# Mutating a nanobody against ribose-5-phosphate isomerase B

The target, bacterial ribose-5-phosphate isomerase B: MKIAIGNDHAGTDYKLAIVGLLKSMSIEITNYGTDTIDSVDYADFVHPVATDVHNDDVDFGIIICGSGNGASMTANKHQKVRCALCWTKEIVQLSREHNDANILSIPARFVSLPQALEMVKTFLDTPFEGGRHERRIEKIPCS

The starting nanobody, numbered sequentially along its chain: EVQLVESGGGLVQAGGSLRLSCVASGITDEGLIMAWYRQPPGNERDWVATIINERTFYADSVKGRFTVSRDNAKNTLYLQMNSLEPEDTATYYCWDFDTDIWGQGTLVTVSS

Modelled complex:
Amino acid sequence: MKIAIGNDHAGTDYKLAIVGLLKSMSIEITNYGTDTIDSVDYADFVHPVATDVHNDDVDFGIIICGSGNGASMTANKHQKVRCALCWTKEIVQLSREHNDANILSIPARFVSLPQALEMVKTFLDTPFEGGRHERRIEKIPCS
Amino acid sequence: EVQLVESGGGLVQAGGSLRLSCVASGITDEGLIMAWYRQPPGNERDWVATIINERTFYADSVKGRFTVSRDNAKNTLYLQMNSLEPEDTATYYCWDFDTDIWGQGTLVTVSS
């Protein structure tokens, strides 16, 4: 399993913790940063993640920002990306089961660190259900 | 079987210090990710601190005052609490991420 991860400065601690979790699971990681607390523009770190997911170069993406909204909007400009902004374990589970989400967006200011770690584990462990959901998600891309 | 047992709680005056211990047994994955939570009287359980391998992370309300650490040889997680305030009064719980197991809790009371 291969995962691309990216964050703005609000997400750096959460990203470092998530990388630790993923390494403990022997997952191959592409870390696009940022790795510091210096202010950055979220789009510069989200687009590389979304590009890898769009091109099937990784299995999943994870993006972490303050509210997660700008990051999610950025990721969802990529035609094959289905980015889900999630703040509970249940929303994450449904995003996988029903929507085949391929990028998890984590709002670091609104979830605790252990909650974020549980969300990542749920995202990776939950399969897409397929069936009627397949046809619905095929309508998400424009044109 | 996994078991977590907290100790070290008690009554302390504001400005004081306590060290909590959590002895873990039966953790086969070395307890890579462990955390401390606290539940103030009449409130929900709040996250306090997490240790992931060698890295530590803290809630804003305790940064600079609390330190989480562990001794892998003793399978023990510690929480050093300094500069205690009355709002730190709570039952403190140890938690293991992989098993989702909680300890029984240890009560910390901080008097003014």

All structures and statements about binding here come from computation, not experiment.

## Glu54→Asp + Phe97→Leu

This pair was predicted to weaken binding relative to the starting design, which remained the current lead. The binder's Glu54 in CDR2 had made no consistent contact, whereas Phe97 in CDR3 had rested against the target's Leu21, Leu117, Glu118 and Lys121. The variant could not be placed reliably, leaving the cause unclear.

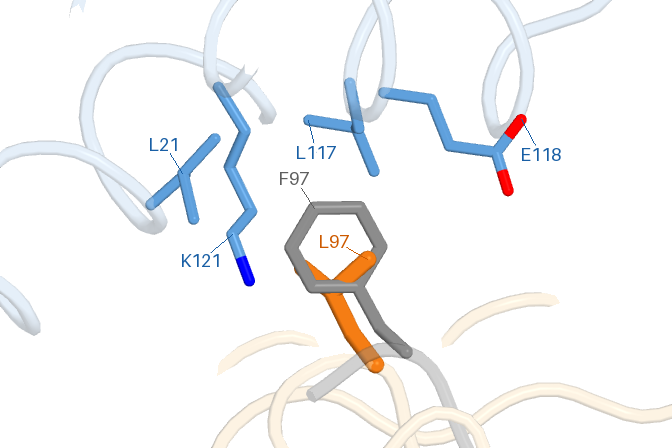
Phe97→Leu beside target Leu21, Leu117, Glu118 and Lys121, with the old side chain gray, the new one orange and target residues blue. In every panel, a dashed line is a polar contact in that particular model; the discussion ignores those that don't recur across predictions.

## Leu32→His + Trp95→Leu

Predicted binding weakened with these mutations, and they were dropped. Leu32 in CDR1 had touched the target's Ser24, and Trp95 in CDR3 its Pro114. No dependable complex emerged, but aromatic rings stack well against proline, so losing the indole may have mattered.

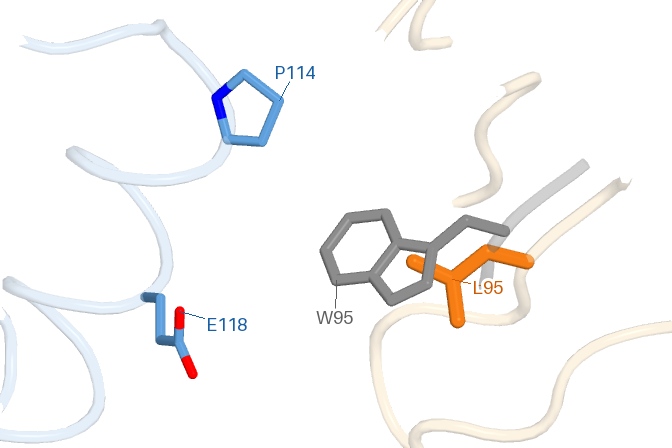
Trp95→Leu near target Pro114 and Glu118.

## Thr50→Val + Ile52→Val + Phe57→Ser + Phe97→Tyr

Together, these mutations were predicted to weaken binding and were discarded. In CDR2, Thr50 had grazed the target's Leu113 and Pro114, Ile52 had met Ala17, Gly20 and Leu117, and Phe57 had covered Asp13, Ala17 and Leu113. Serine removed a broad nonpolar surface, while tyrosine added a hydroxyl at a position facing target leucines. With the binding mode uncertain, no single mutation could be blamed.

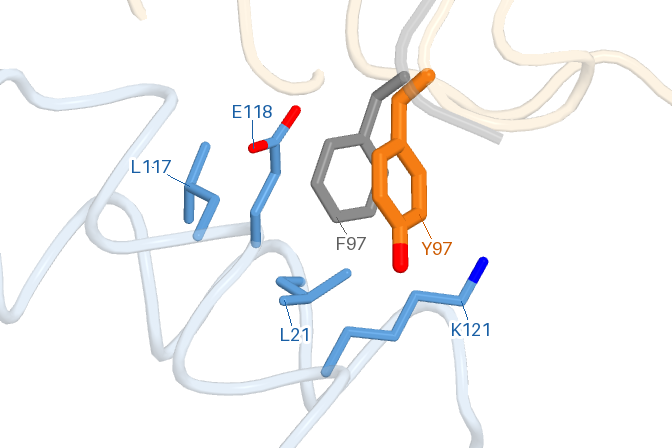
Phe97→Tyr near target Leu21, Leu117, Glu118 and Lys121, with the variant overlaid on the earlier design's pose.

## Phe57→Leu + Trp95→Lys

Weaker binding was predicted here too, so the starting design stayed. The variant, which had no trustworthy placement, lacked the rings that had met the target's Ala17, Leu113 and Pro114. A smaller leucine and a charged lysine plausibly covered that nonpolar surface less well.

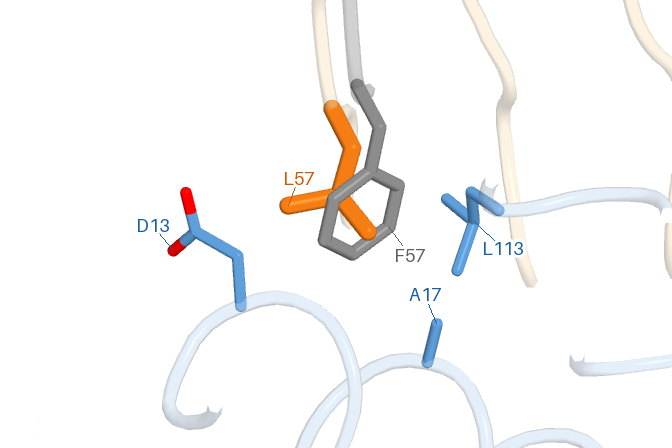
Phe57→Leu beside target Asp13, Ala17 and Leu113.

## Ile52→Val + Asp98→Glu

This variant was predicted to strengthen binding greatly and became the current lead. Val52 kept contact with the target's Ala17 and Gly20 but no longer reached Leu117. In CDR3, Asp98 had brushed the target's Lys121, whereas Glu98 had no lasting partner. Valine may have fitted more easily against the helix, but the contacts did not explain so large a gain.

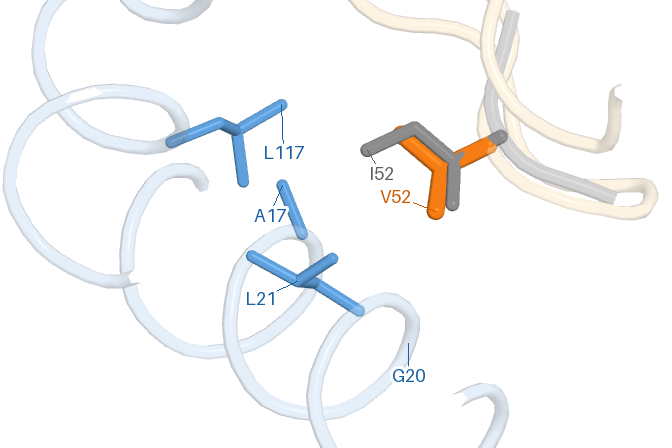
Ile52→Val among target Ala17, Gly20, Leu21 and Leu117.

## Phe97→Lys + Asp100→Glu

These CDR3 mutations were predicted to weaken binding sharply and were rejected. No reliable complex was obtained. Lysine brought a charge to a position facing the target's Leu21 and Leu117, where shedding water would probably be costly. Glutamate preserved the negative charge that Asp100 had held near the target's Glu118.

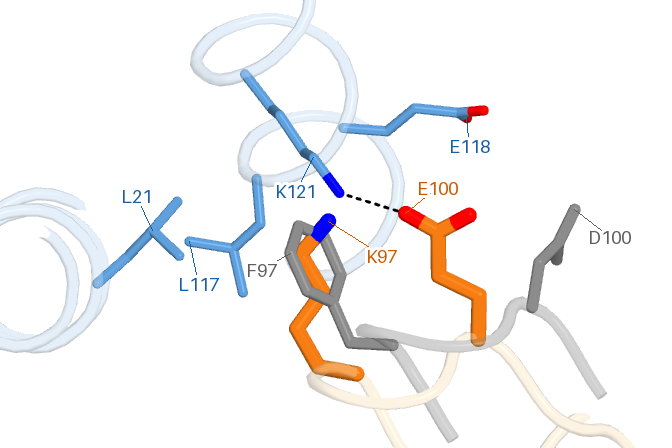
Phe97→Lys + Asp100→Glu with target Leu21, Leu117, Glu118 and Lys121.

## Arg55→Leu + Phe97→Leu

Stronger binding was predicted for this pair, making it the current lead. In CDR2, Arg55 had only skimmed the target's Leu16, but Leu55 settled against it in a nonpolar pairing. Leu97 retained the phenylalanine's partners, and the binder's Asp100 gained a salt bridge to the target's Lys89. Phe97→Leu had earlier appeared in a losing variant, so its value could not be judged apart from its companions.

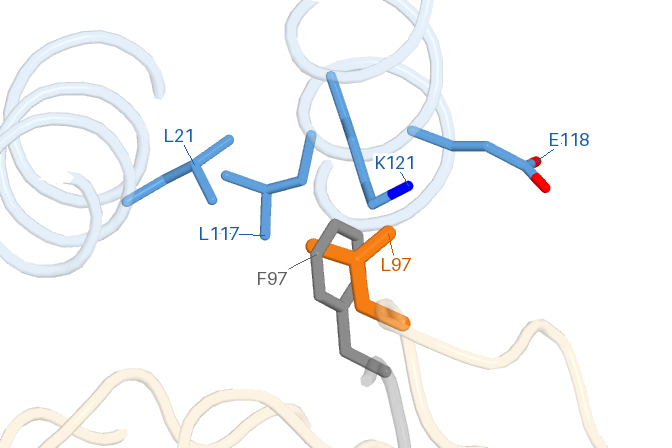
Phe97→Leu against target Leu21, Leu117, Glu118 and Lys121.

## Val52→Gln + Leu97→Ile

Binding was predicted to weaken greatly, and the current lead was retained. The variant's position on the target was unresolved. Glutamine may have been too long and polar for Val52's place against the target's Gly20. Isoleucine, branching closer to the backbone than leucine, may have fitted poorly by the target's Leu21 and Leu117.

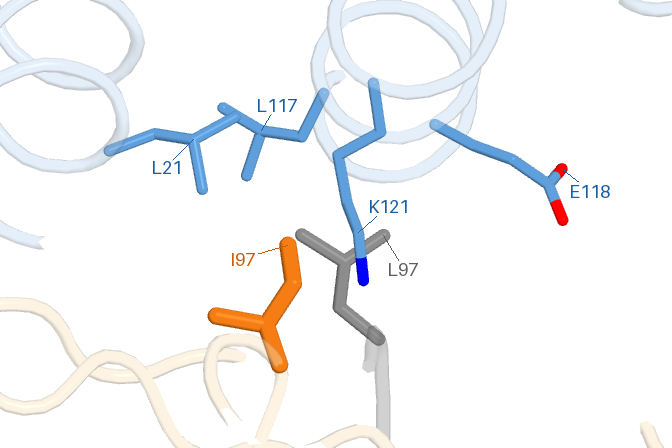
Leu97→Ile near target Leu21, Leu117, Glu118 and Lys121.

## Leu32→Met + Ile33→Met + Thr50→Ala + Glu98→Thr

This combination was predicted to weaken binding and was set aside. Met32 lost a faint contact with the target's Ser24. Met33 in CDR1 still met the target's Leu21, and Thr98, like Glu98, only brushed Lys121. Thr50 had by then sat firmly against the target's Leu113, but the smaller alanine merely grazed it and Pro114, perhaps loosening the fit.

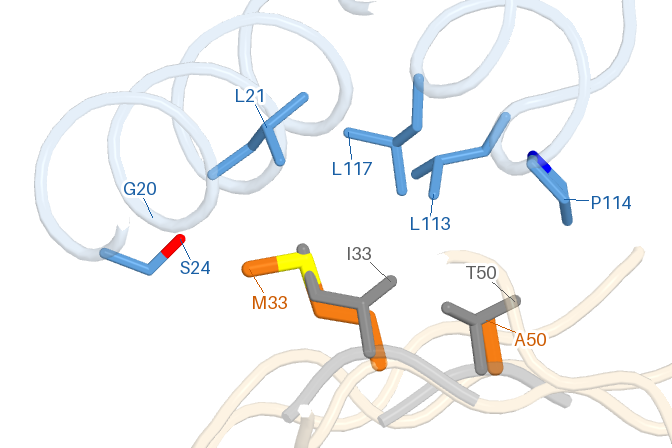
Ile33→Met + Thr50→Ala with target Gly20, Leu21, Ser24, Leu113, Pro114 and Leu117.

## Asn53→Gly + Leu55→Lys

A large weakening of binding was predicted for these CDR2 mutations, which were not kept. Glycine removed Asn53's hydrogen bond to the backbone of the target's Gly20. Lys55, like the original arginine, scarcely reached the target's Leu16. These losses apparently outweighed a firmer contact between the binder's Leu32 and the target's Ser24.

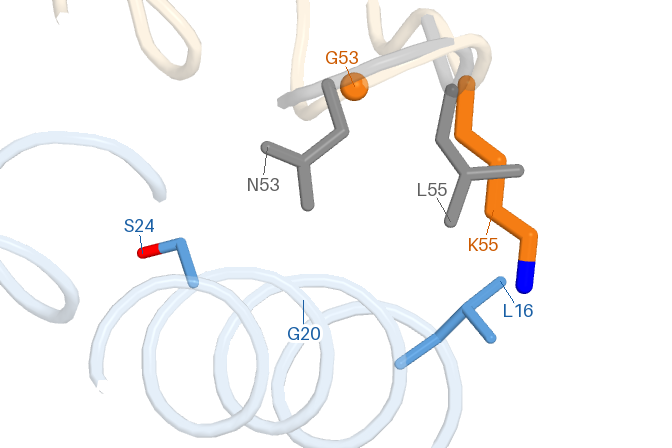
Asn53→Gly + Leu55→Lys near target Leu16, Gly20 and Ser24.

## Phe57→Lys + Asp100→Arg

This variant was predicted to weaken binding severely and was abandoned. Phe57 had spanned the target's Asp13, Leu16, Ala17 and Leu113, a mostly nonpolar patch. Arginine reversed the charge that had paired with the target's Lys89. Either could have hurt, but the modelled complex was too uncertain to tell.

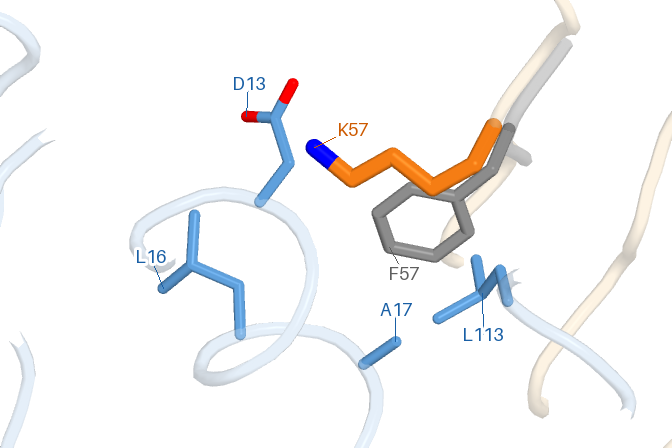
Phe57→Lys beside target Asp13, Leu16, Ala17 and Leu113.

## Glu30→Pro + Gly31→Arg + Leu32→Val + Ile33→Val

These CDR1 mutations were predicted to strengthen binding, and the variant became the current lead. Val32 sat against the target's Ser24, which Leu32 had only skimmed, and position 33 exchanged the target's Leu21 for Leu117. Positions 30 and 31 made no persistent contact before or after. Compact valines may have seated the loop better, although proline and arginine could also have reshaped it.

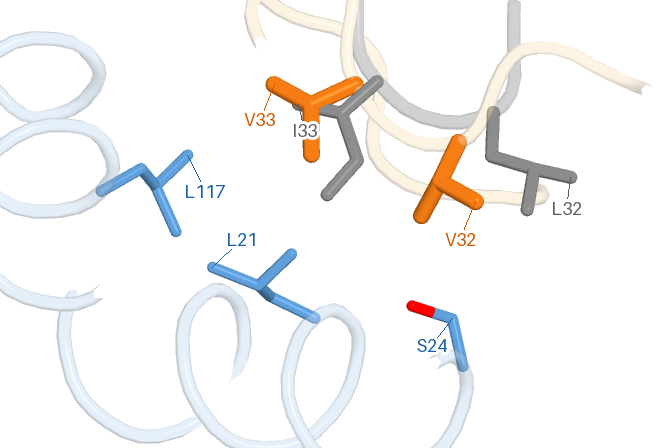
Leu32→Val + Ile33→Val with target Leu21, Ser24 and Leu117.

## Val52→Ile + Leu55→Ile + Phe57→Ile + Glu98→Lys

Much weaker binding was predicted, so the current lead stood. Ile52 kept the target's Ala17 and reached Leu21 and Leu117, but left Gly20. Ile55, Ile57 and Lys98 all lost touch with the target. The nanobody shifted, and its Val32, Val33 and Thr50 lost their contacts too, suggesting that CDR2 needed particular shapes as well as hydrophobicity.

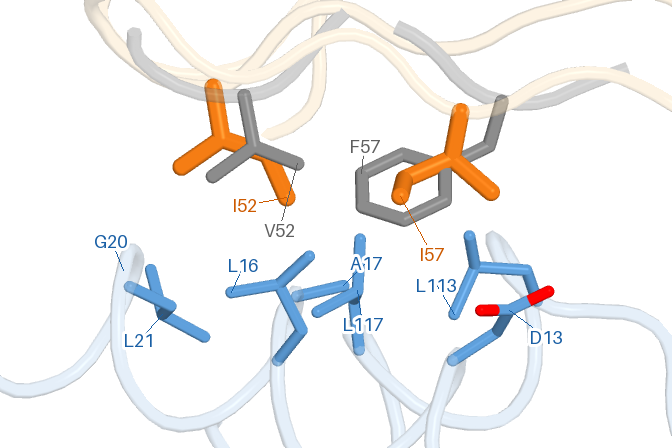
Val52→Ile + Phe57→Ile with target Asp13, Leu16, Ala17, Gly20, Leu21, Leu113 and Leu117.

## Phe57→Lys + Asp100→Tyr

The pair was predicted to weaken binding substantially and was rejected. Lys57 formed a salt bridge with the target's Asp13 and kept Leu113, but gave up Leu16 and Ala17, the latter now touched by the binder's Leu55. Tyr100 lay against the target's Glu118, removing both a like-charge encounter and the bridge to Lys89. The new ion pair apparently could not repay the losses.

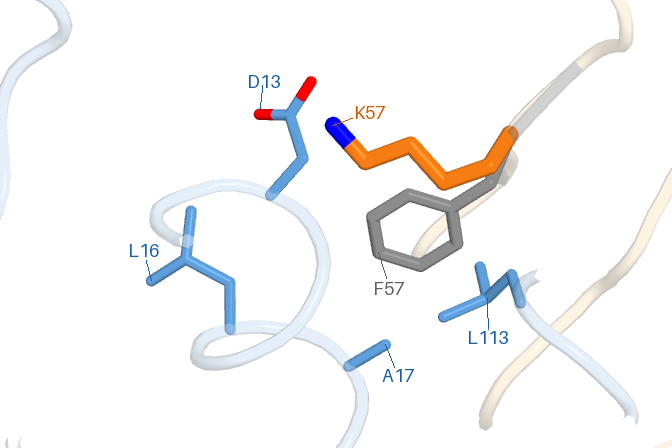
Phe57→Lys with target Asp13, Leu16, Ala17 and Leu113.

## Leu55→Phe + Leu97→Trp

These larger side chains were predicted to weaken binding greatly and were not adopted. Phe55 lost the target's Leu16. Trp97 kept the leucine's partners and added a hydrogen bond to the backbone of the target's Leu117. However, the binder's Thr50 left the target's Leu113 and the Asp100 salt bridge disappeared, perhaps because the extra bulk disturbed the fit.

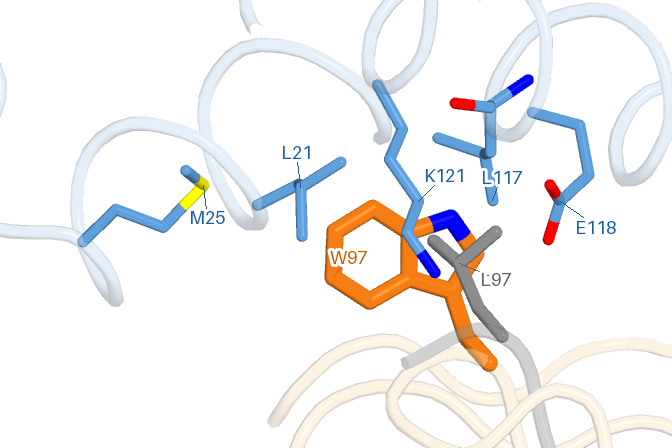
Leu97→Trp among target Leu21, Met25, Leu117, Glu118 and Lys121.

## The final design

The best design overall carried Glu30→Pro + Gly31→Arg + Leu32→Val + Ile33→Val + Ile52→Val + Arg55→Leu + Phe97→Leu + Asp98→Glu. Its interface was modelled with confidence, and it was predicted to bind far more strongly than the starting nanobody.

Its sequence: EVQLVESGGGLVQAGGSLRLSCVASGITDPRVVMAWYRQPPGNERDWVATIVNELTFYADSVKGRFTVSRDNAKNTLYLQMNSLEPEDTATYYCWDLETDIWGQGTLVTVSS

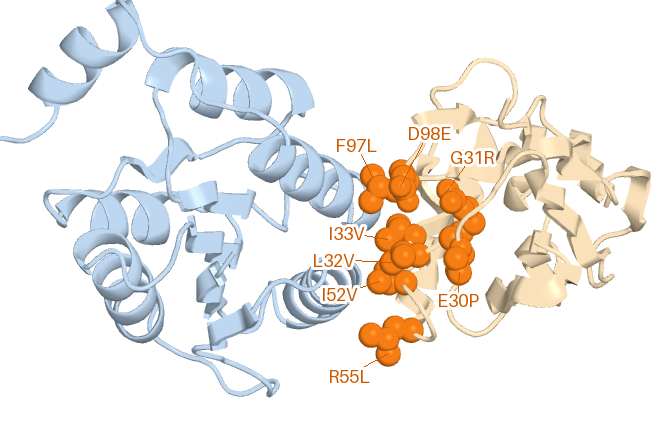
The final complex, with the target pale blue, the binder pale orange and side chains differing from the start as orange spheres.

## What the target wants from a binder

The predictions favored close nonpolar coverage of the target's helices, although mutations were always tested in groups. In CDR2, that meant Phe57 across the target's Asp13, Leu16, Ala17 and Leu113, Leu55 on Leu16, a compact Val52 over Ala17 and Gly20, and Thr50 against Leu113. The binder's Leu97 and Val33 met the target's Leu117, while Val32 met Ser24. Its aromatic Trp95 and the unvaried framework residues Tyr37 and Trp47 surrounded the target's Pro114.

The favored polar contacts were the binder's Asn53 to the target's Gly20 backbone and its Asp100 to the target's Lys89. The predictions argued against lysine at binder positions 55, 57, 95 and 97, replacing the ring at 57 or 95, lengthening 52, and enlarging 55 and 97 together. A new salt bridge or hydrogen bond did not rescue variants that gave up existing contacts.